A nanobody against a ribbon-helix-helix domain-containing protein

The nanobody covers a helical surface on its target, a ribbon-helix-helix domain-containing protein. The surface combines a hydrophobic patch, rich in leucine and other nonpolar residues, with several negatively charged glutamates.

Target sequence: MCEVFVRQDPRRYEPVTRKLRLNGQSTSIRLEQAFWDILDEIAISEGQTTPGFLSTLQSEVLELEGEPVNFTSLLRCACLVQLELRGRGGQDFRDAARQVAQAA

Starting nanobody: EVQLVESGGGLVQPGGSLRLSCAASGFFSIFSSLSWVRQAPGKGLEWIGRIIGRGDIAYNPSLQSLVTISRDNSKNTLYLQMNSLRAEDTATYYCARGILVLGGPEYWGQGTTVTVSS

Here is the predicted structure of the unmutated complex.
Amino acid sequence: MCEVFVRQDPRRYEPVTRKLRLNGQSTSIRLEQAFWDILDEIAISEGQTTPGFLSTLQSEVLELEGEPVNFTSLLRCACLVQLELRGRGGQDFRDAARQVAQAA
Amino acid sequence: EVQLVESGGGLVQPGGSLRLSCAASGFFSIFSSLSWVRQAPGKGLEWIGRIIGRGDIAYNPSLQSLVTISRDNSKNTLYLQMNSLRAEDTATYYCARGILVLGGPEYWGQGTTVTVSS
Repeated sequence: MCEVFVRQDPRRYEPVTRKLRLNGQSTSIRLEQAFWDILDEIAISEGQTTPGFLSTLQSEVLELEGEPVNFTSLLRCACLVQLELRGRGGQDFRDAARQVAQAA
Repeated sequence: EVQLVESGGGLVQPGGSLRLSCAASGFFSIFSSLSWVRQAPGKGLEWIGRIIGRGDIAYNPSLQSLVTISRDNSKNTLYLQMNSLRAEDTATYYCARGILVLGGPEYWGQGTTVTVSS
């Protein structure tokens, strides 16, 4: 039996500040540990460091928007998008997950 | 500095095939999207499909059997292969670029015109 939100490891939602150099600029970013875990996984899968991956994303956002957005909020949304993309790539996995959710 | 340039349009006979190209520039993350959209004369925009990151492709289900989206290894050129073309496929075809977490496309090319006529 899984009790999702009330029983999760508290370390997953502990805020963690990382001081990073992004595109030559010192930047502090504060995110919950669960999001850092996903961002680190993305960077590894792309063959990049986490600051390297974040620099590329920041540059693309600035190029398309012309002004910075709330980058921390964008990073949280990017983690959600990444999870959605992973689910779409695994049709059988998605079907199995749906069956489990319907049985609950 | 973002640029999107479509090419490959022209006159084609019914039943024919055509491949469109979109040359894109700028910074690309794994959340970058490139899309194909078309507009027939006097009609609204119709979404054809998109590619995200390294190759996550989604199609308009009503067009999926007629089109194929692909990209070269550099990720800077998007292709649209169209087969079994009909008069209804006459339209201006646009390439559009966005970033998935920001919603819909932010930049549009000028378009390339495809005319299907006997």

All structures and outcomes here come from model predictions, so experiments could show different effects on binding. Residues are numbered sequentially along each chain, without an antibody numbering scheme.

At the start, the binder sets Phe31 from its CDR1 loop and Leu100 and Val101 from CDR3 against the hydrophobic patch. Its Arg54 and Arg97 form salt bridges with target Glu46 and Glu60, respectively. Each design is made from and compared with the reference, meaning the best design so far, which is initially the starting nanobody.

Tyrosine in place of binder Phe31, in CDR1, is computed to be strongly unfavorable. The phenylalanine sits among target Phe53, Leu57, Ala78, Val81 and Gln82. No reliable pose emerges for the variant, but the added hydroxyl plausibly lacks room or a hydrogen-bond partner in this mostly nonpolar pocket.

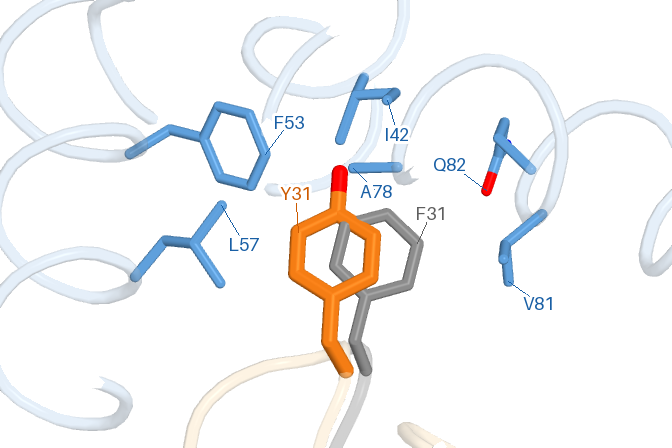
Tyrosine (orange) in place of binder Phe31 (gray), overlaid on the reference pose, with target residues including Phe53, Leu57 and Val81 in blue. Each close-up shows one of several predicted models, with close polar atoms joined by dashes; the text follows the consensus of the predictions, so the two can differ.

With histidine in place of Gly98 and tyrosine in place of Glu106, both in CDR3, the nanobody is expected to be a much weaker binder. Gly98 only grazes target Glu60 and Leu64, while Glu106 lies near the like charge of target Glu65. Any relief from removing that repulsion may be outweighed by crowding or an altered loop shape. The new pose is uncertain, and the two effects cannot be separated.

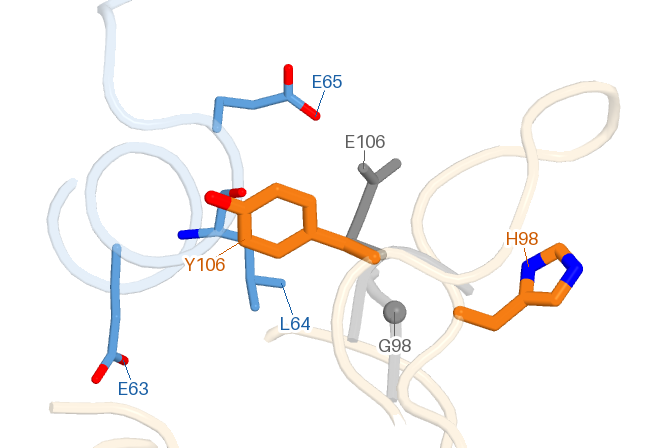
Histidine and tyrosine in place of binder Gly98 and Glu106, overlaid on the reference pose beside target Glu63, Leu64 and Glu65.

Tryptophan in place of Val101, in the binder's CDR3, is computed to be unfavorable. Valine rests against target Leu74 and Ala78. The much larger indole may fit poorly there despite being hydrophobic, although its contacts cannot be assigned with confidence.

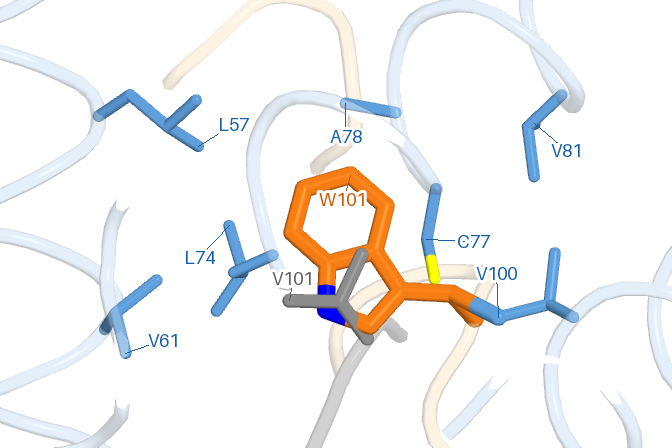
Tryptophan in place of binder Val101, with target Leu74, Cys77, Ala78 and Val81.

Phenylalanine in place of Ile99, also in CDR3, gives what is expected to be a far weaker binder. Isoleucine lies against target Glu60 and Leu64. The variant has no dependable pose; perhaps the bulky ring crowds this spot while offering the glutamate no hydrogen bond.

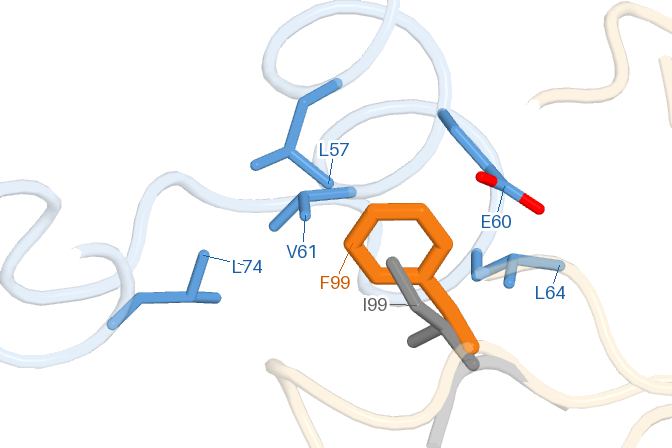
Phenylalanine in place of binder Ile99, superimposed on the reference pose near target Glu60, Val61 and Leu64.

Isoleucine in place of binder Asp56, in CDR2, is computed to be about neutral. The aspartate only brushes target Leu85. Isoleucine reaches target Phe93, but binder Ile52 loses its contact with Leu85, so one hydrophobic contact may simply replace another. The change is not kept.

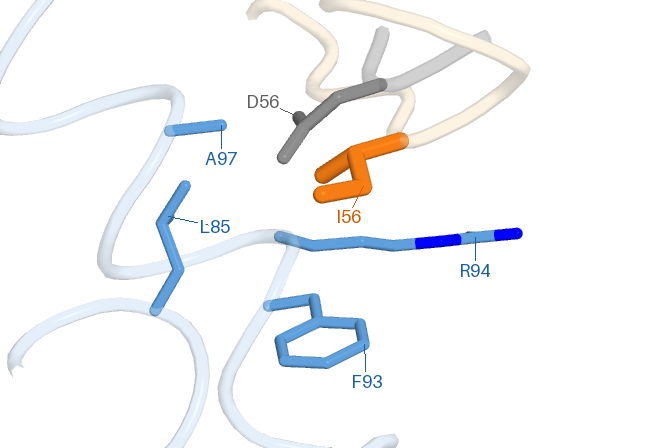
Isoleucine in place of binder Asp56, with target Leu85 and Phe93.

Histidine in place of binder Ile99 is computed to be favorable. It preserves the packing against target Glu60 and Leu64 and adds a hydrogen bond to Glu60. A compact ring that can donate to a carboxylate would explain why histidine fares differently from phenylalanine. Nearby, binder Val101 gains contact with target Cys77, and binder Leu102 with target Val61 and Leu64. Binder Glu106 also ceases to sit near target Glu65, which may help, while binder Phe31 and Ile52 lose touch with target Gln82 and Leu85, respectively. This design becomes the reference.

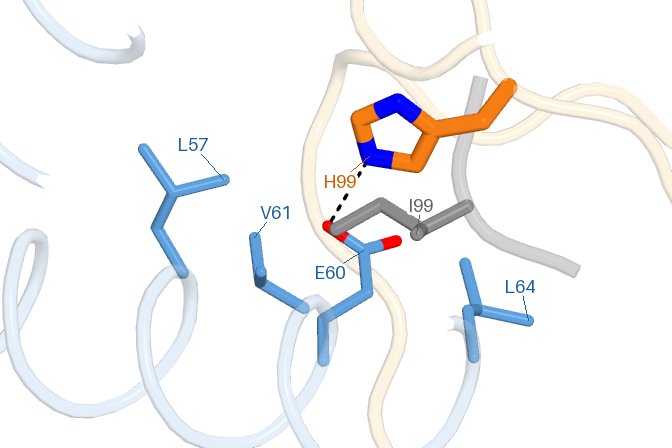
Histidine in place of binder Ile99, with target Leu57, Glu60, Val61 and Leu64.

A design with asparagine in place of Ser29, in CDR1, is expected to be a much weaker binder. Serine hydrogen-bonds to target Glu60 through both its backbone and its side chain. Asparagine can also donate hydrogen bonds, but its longer reach probably disturbs this close arrangement. The variant cannot be placed reliably.

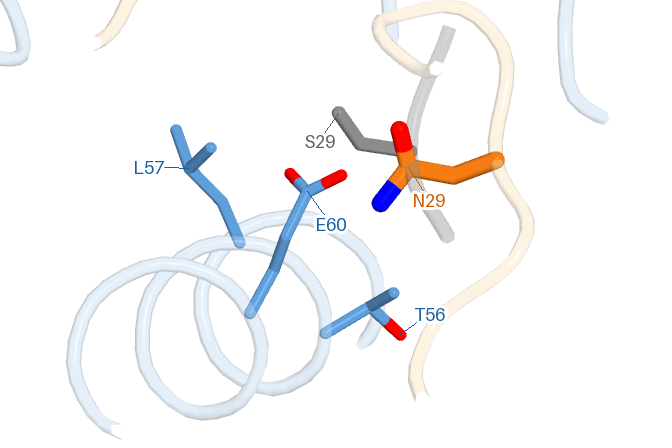
Asparagine in place of binder Ser29, overlaid on the reference pose beside target Thr56, Leu57 and Glu60.

Leucine in place of binder Arg97, at the base of CDR3, is computed to be unfavorable. In the reference, arginine forms salt bridges with target Glu60 and Glu63 and leans on Leu64. Leucine loses the bridges and hardly reaches Leu64. A backbone hydrogen bond to target Glu63 shifts from binder Phe27 to Val2, and binder Phe31 regains target Gln82. The missing charge pairing is the likely cost.

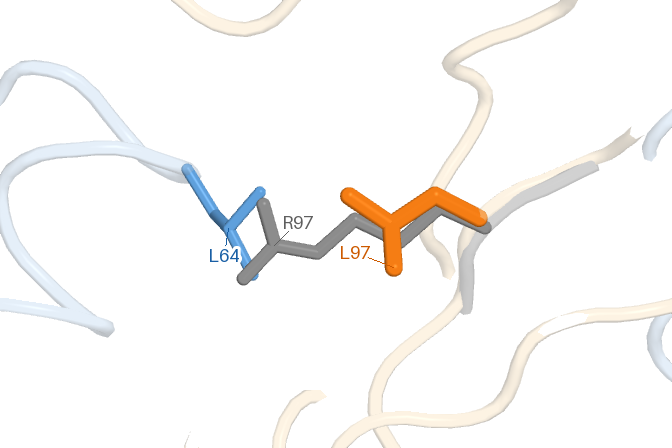
Leucine in place of binder Arg97 near target Leu64, with the reference binder overlaid on the new pose.

Arginine in place of Ser29 in CDR1, together with histidine in place of Arg54 in CDR2, is computed to be highly unfavorable. The original binder residues supply hydrogen bonds to target Glu60 and a salt bridge to target Glu46. Arginine may be too long for the serine's site, and a mostly neutral histidine would replace the bridge poorly. With paired changes and no trustworthy pose, both explanations remain tentative.

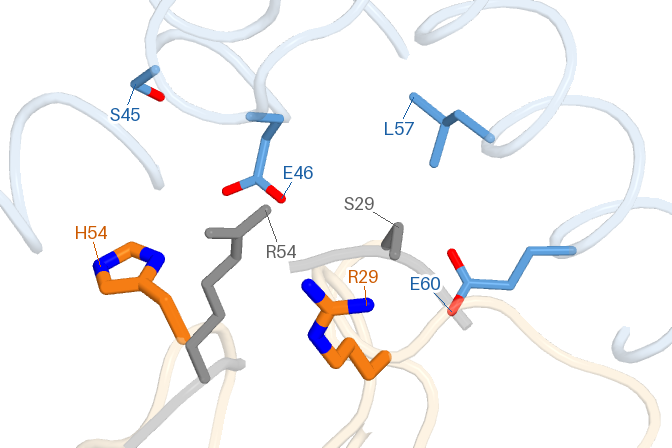
Arginine and histidine in place of binder Ser29 and Arg54, overlaid on the reference pose with target Glu46 and Glu60.

With tyrosine in place of Ser29, the nanobody is expected to be a far weaker binder. Tyrosine retains a hydroxyl but holds it well beyond the spot from which serine bonds to target Glu60. Its pose is unresolved, though the results at this position all fit a need for a small side chain.

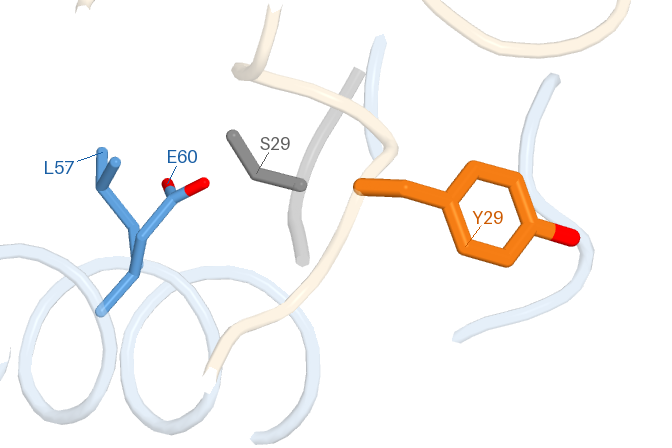
Tyrosine in place of binder Ser29, superimposed on the reference pose near target Leu57 and Glu60.

Combining glutamine in place of Phe27 in CDR1 with asparagine in place of Arg97 in CDR3 is computed to be strongly unfavorable. Binder Phe27 lies over target Ser59 and Glu60 and makes a backbone hydrogen bond to Glu63. The pair removes both this aromatic ring and the arginine's charge, and no convincing pose results. The setback exceeds that of leucine at position 97, but either new residue could account for the difference.

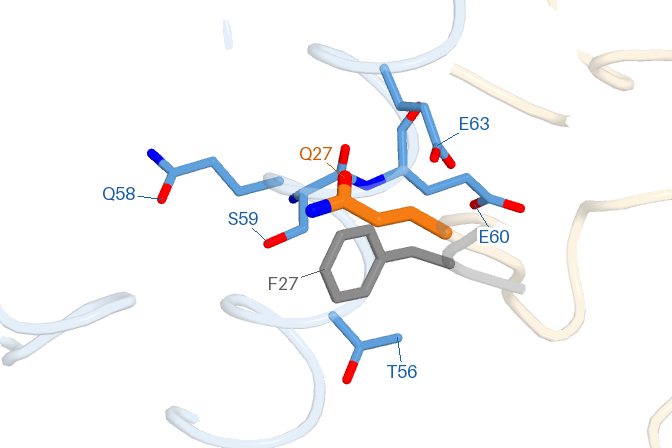
Glutamine in place of binder Phe27, overlaid on the reference pose with target Ser59, Glu60 and Glu63.

Leucine in place of binder Asp56 leaves predicted binding essentially unchanged. In the current reference the aspartate has no lasting contact, whereas leucine touches target Gly90. As with isoleucine, a nonpolar contact at this edge seems to add little, and the aspartate stays.

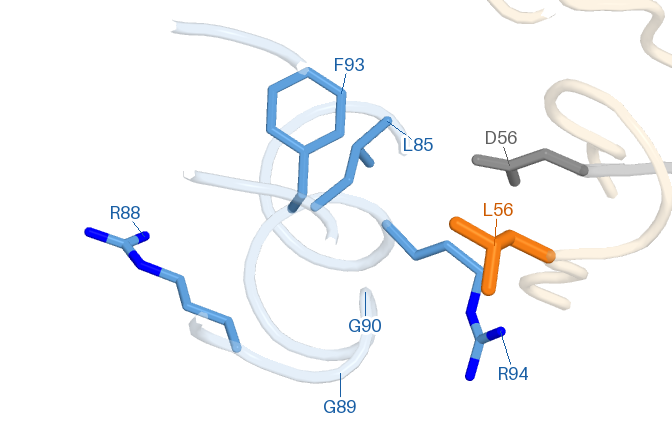
Leucine in place of binder Asp56, with target Leu85, Gly90 and Phe93.

Proline in place of Gly103, in CDR3, is expected to make a much weaker binder. Glycine only skims target Glu65, and the variant's placement is uncertain, so contacts do not explain the result. Proline's restricted backbone may prevent the loop from adopting the shape it needs.

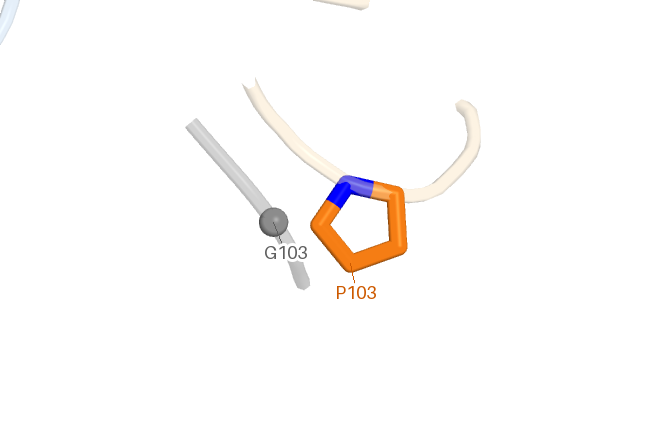
Proline in place of binder Gly103, overlaid on the reference pose, with no target residue near enough to draw.

Arginine in place of Phe28 in CDR1, paired with glutamine in place of Leu100 in CDR3, is computed to be very unfavorable. Phe28 has only glancing contact with target Thr56 and Glu60, while Leu100 sits against target Val81 and Leu85. A polar amide on that nonpolar surface is a plausible cost, but the design yields no reliable pose and neither change is tested alone.

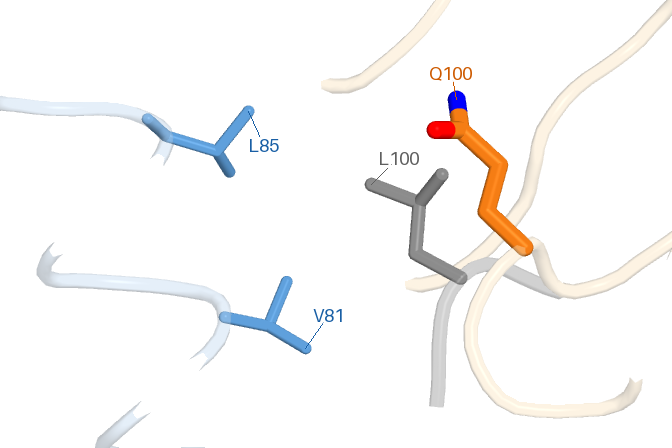
Glutamine in place of binder Leu100, superimposed on the reference pose beside target Val81 and Leu85.

With leucine in place of Ser33 in CDR1 and isoleucine in place of Val101 in CDR3, the design is expected to be a much stronger binder. Position 33 makes no persistent target contact before or after. Isoleucine keeps valine's contacts with target Leu74 and Ala78 but drops those with Cys77 and Val81. Binder Pro105 gains contact with target Val100, and binder Leu102 loses target Leu74. These shifts do not readily explain so large a gain. Better packing within the binder's loops is possible, but neither change can be credited alone. Both carry forward into the new reference.

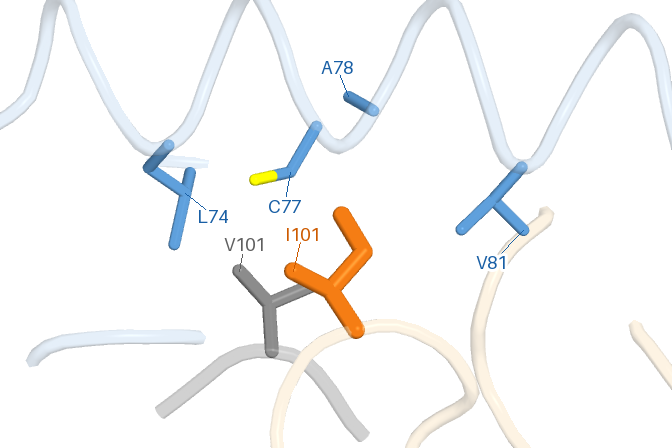
Isoleucine in place of binder Val101, with target Leu74, Cys77, Ala78 and Val81.

Lysine in place of Arg97 and leucine in place of Ile101, both in the binder's CDR3, are together computed to be strongly unfavorable. Lysine keeps the salt bridge to target Glu60 and the contact with Leu64, but loses the bridge to Glu63. Leucine touches target Leu57 and Val81 as well as Leu74 and Ala78. Arginine's broad charged group may span the glutamates better, or isoleucine's branching may suit the loop better. Neither change is kept.

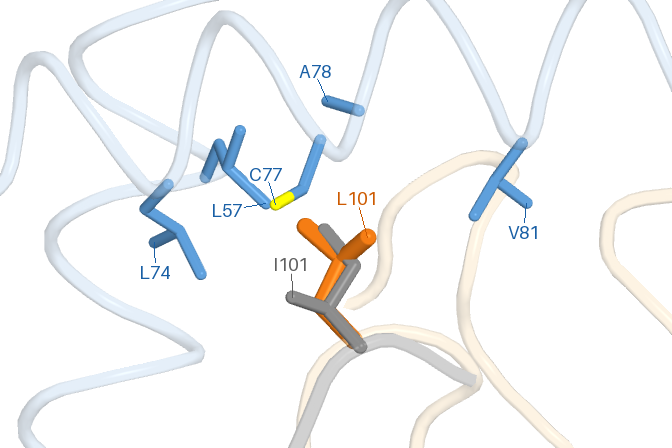
Leucine in place of binder Ile101, with target Leu57, Leu74, Ala78 and Val81.

The best design overall carries leucine in place of Ser33, histidine in place of Ile99 and isoleucine in place of Val101. It is expected to be a much stronger binder than the starting nanobody, and its interface is predicted with moderate confidence.

Final nanobody: EVQLVESGGGLVQPGGSLRLSCAASGFFSIFSLLSWVRQAPGKGLEWIGRIIGRGDIAYNPSLQSLVTISRDNSKNTLYLQMNSLRAEDTATYYCARGHLILGGPEYWGQGTTVTVSS

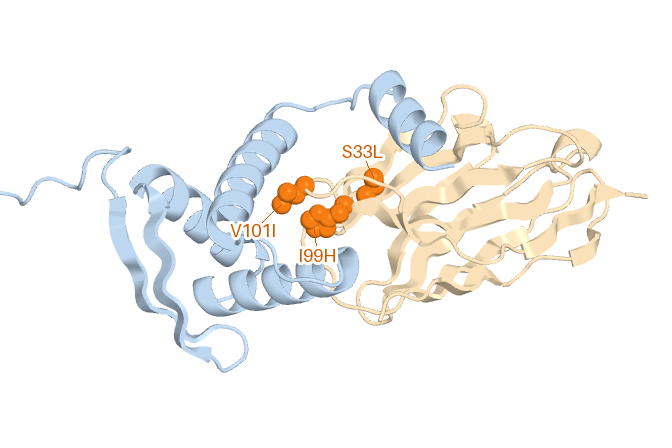
The final complex, with the target in pale blue, the binder in pale orange and the side chains that differ from the start as orange spheres.

Against the target's glutamates, the predictions favor well-placed hydrogen-bond donors and positive charge. Target Glu60 is the hub, met by the binder's small Ser29, its His99 and its Arg97, which also reaches target Glu63. Binder Phe27 lies alongside, and binder Arg54 pairs with target Glu46, though neither is tested alone.

On the hydrophobic patch, the predictions favor nonpolar binder side chains of the appropriate shape: phenylalanine at 31, leucine at 100 and isoleucine at 101, the last accompanied by leucine at 33. In the final model, binder framework residues Val37, Leu45, Trp47 and Trp108 also cradle the target's C-terminal end.

The predictions argue against larger residues at binder position 29, tyrosine at 31, loss of charge at 97, phenylalanine at 99, tryptophan at 101 and proline at 103. A hydrophobic side chain at 56 brings no computed benefit.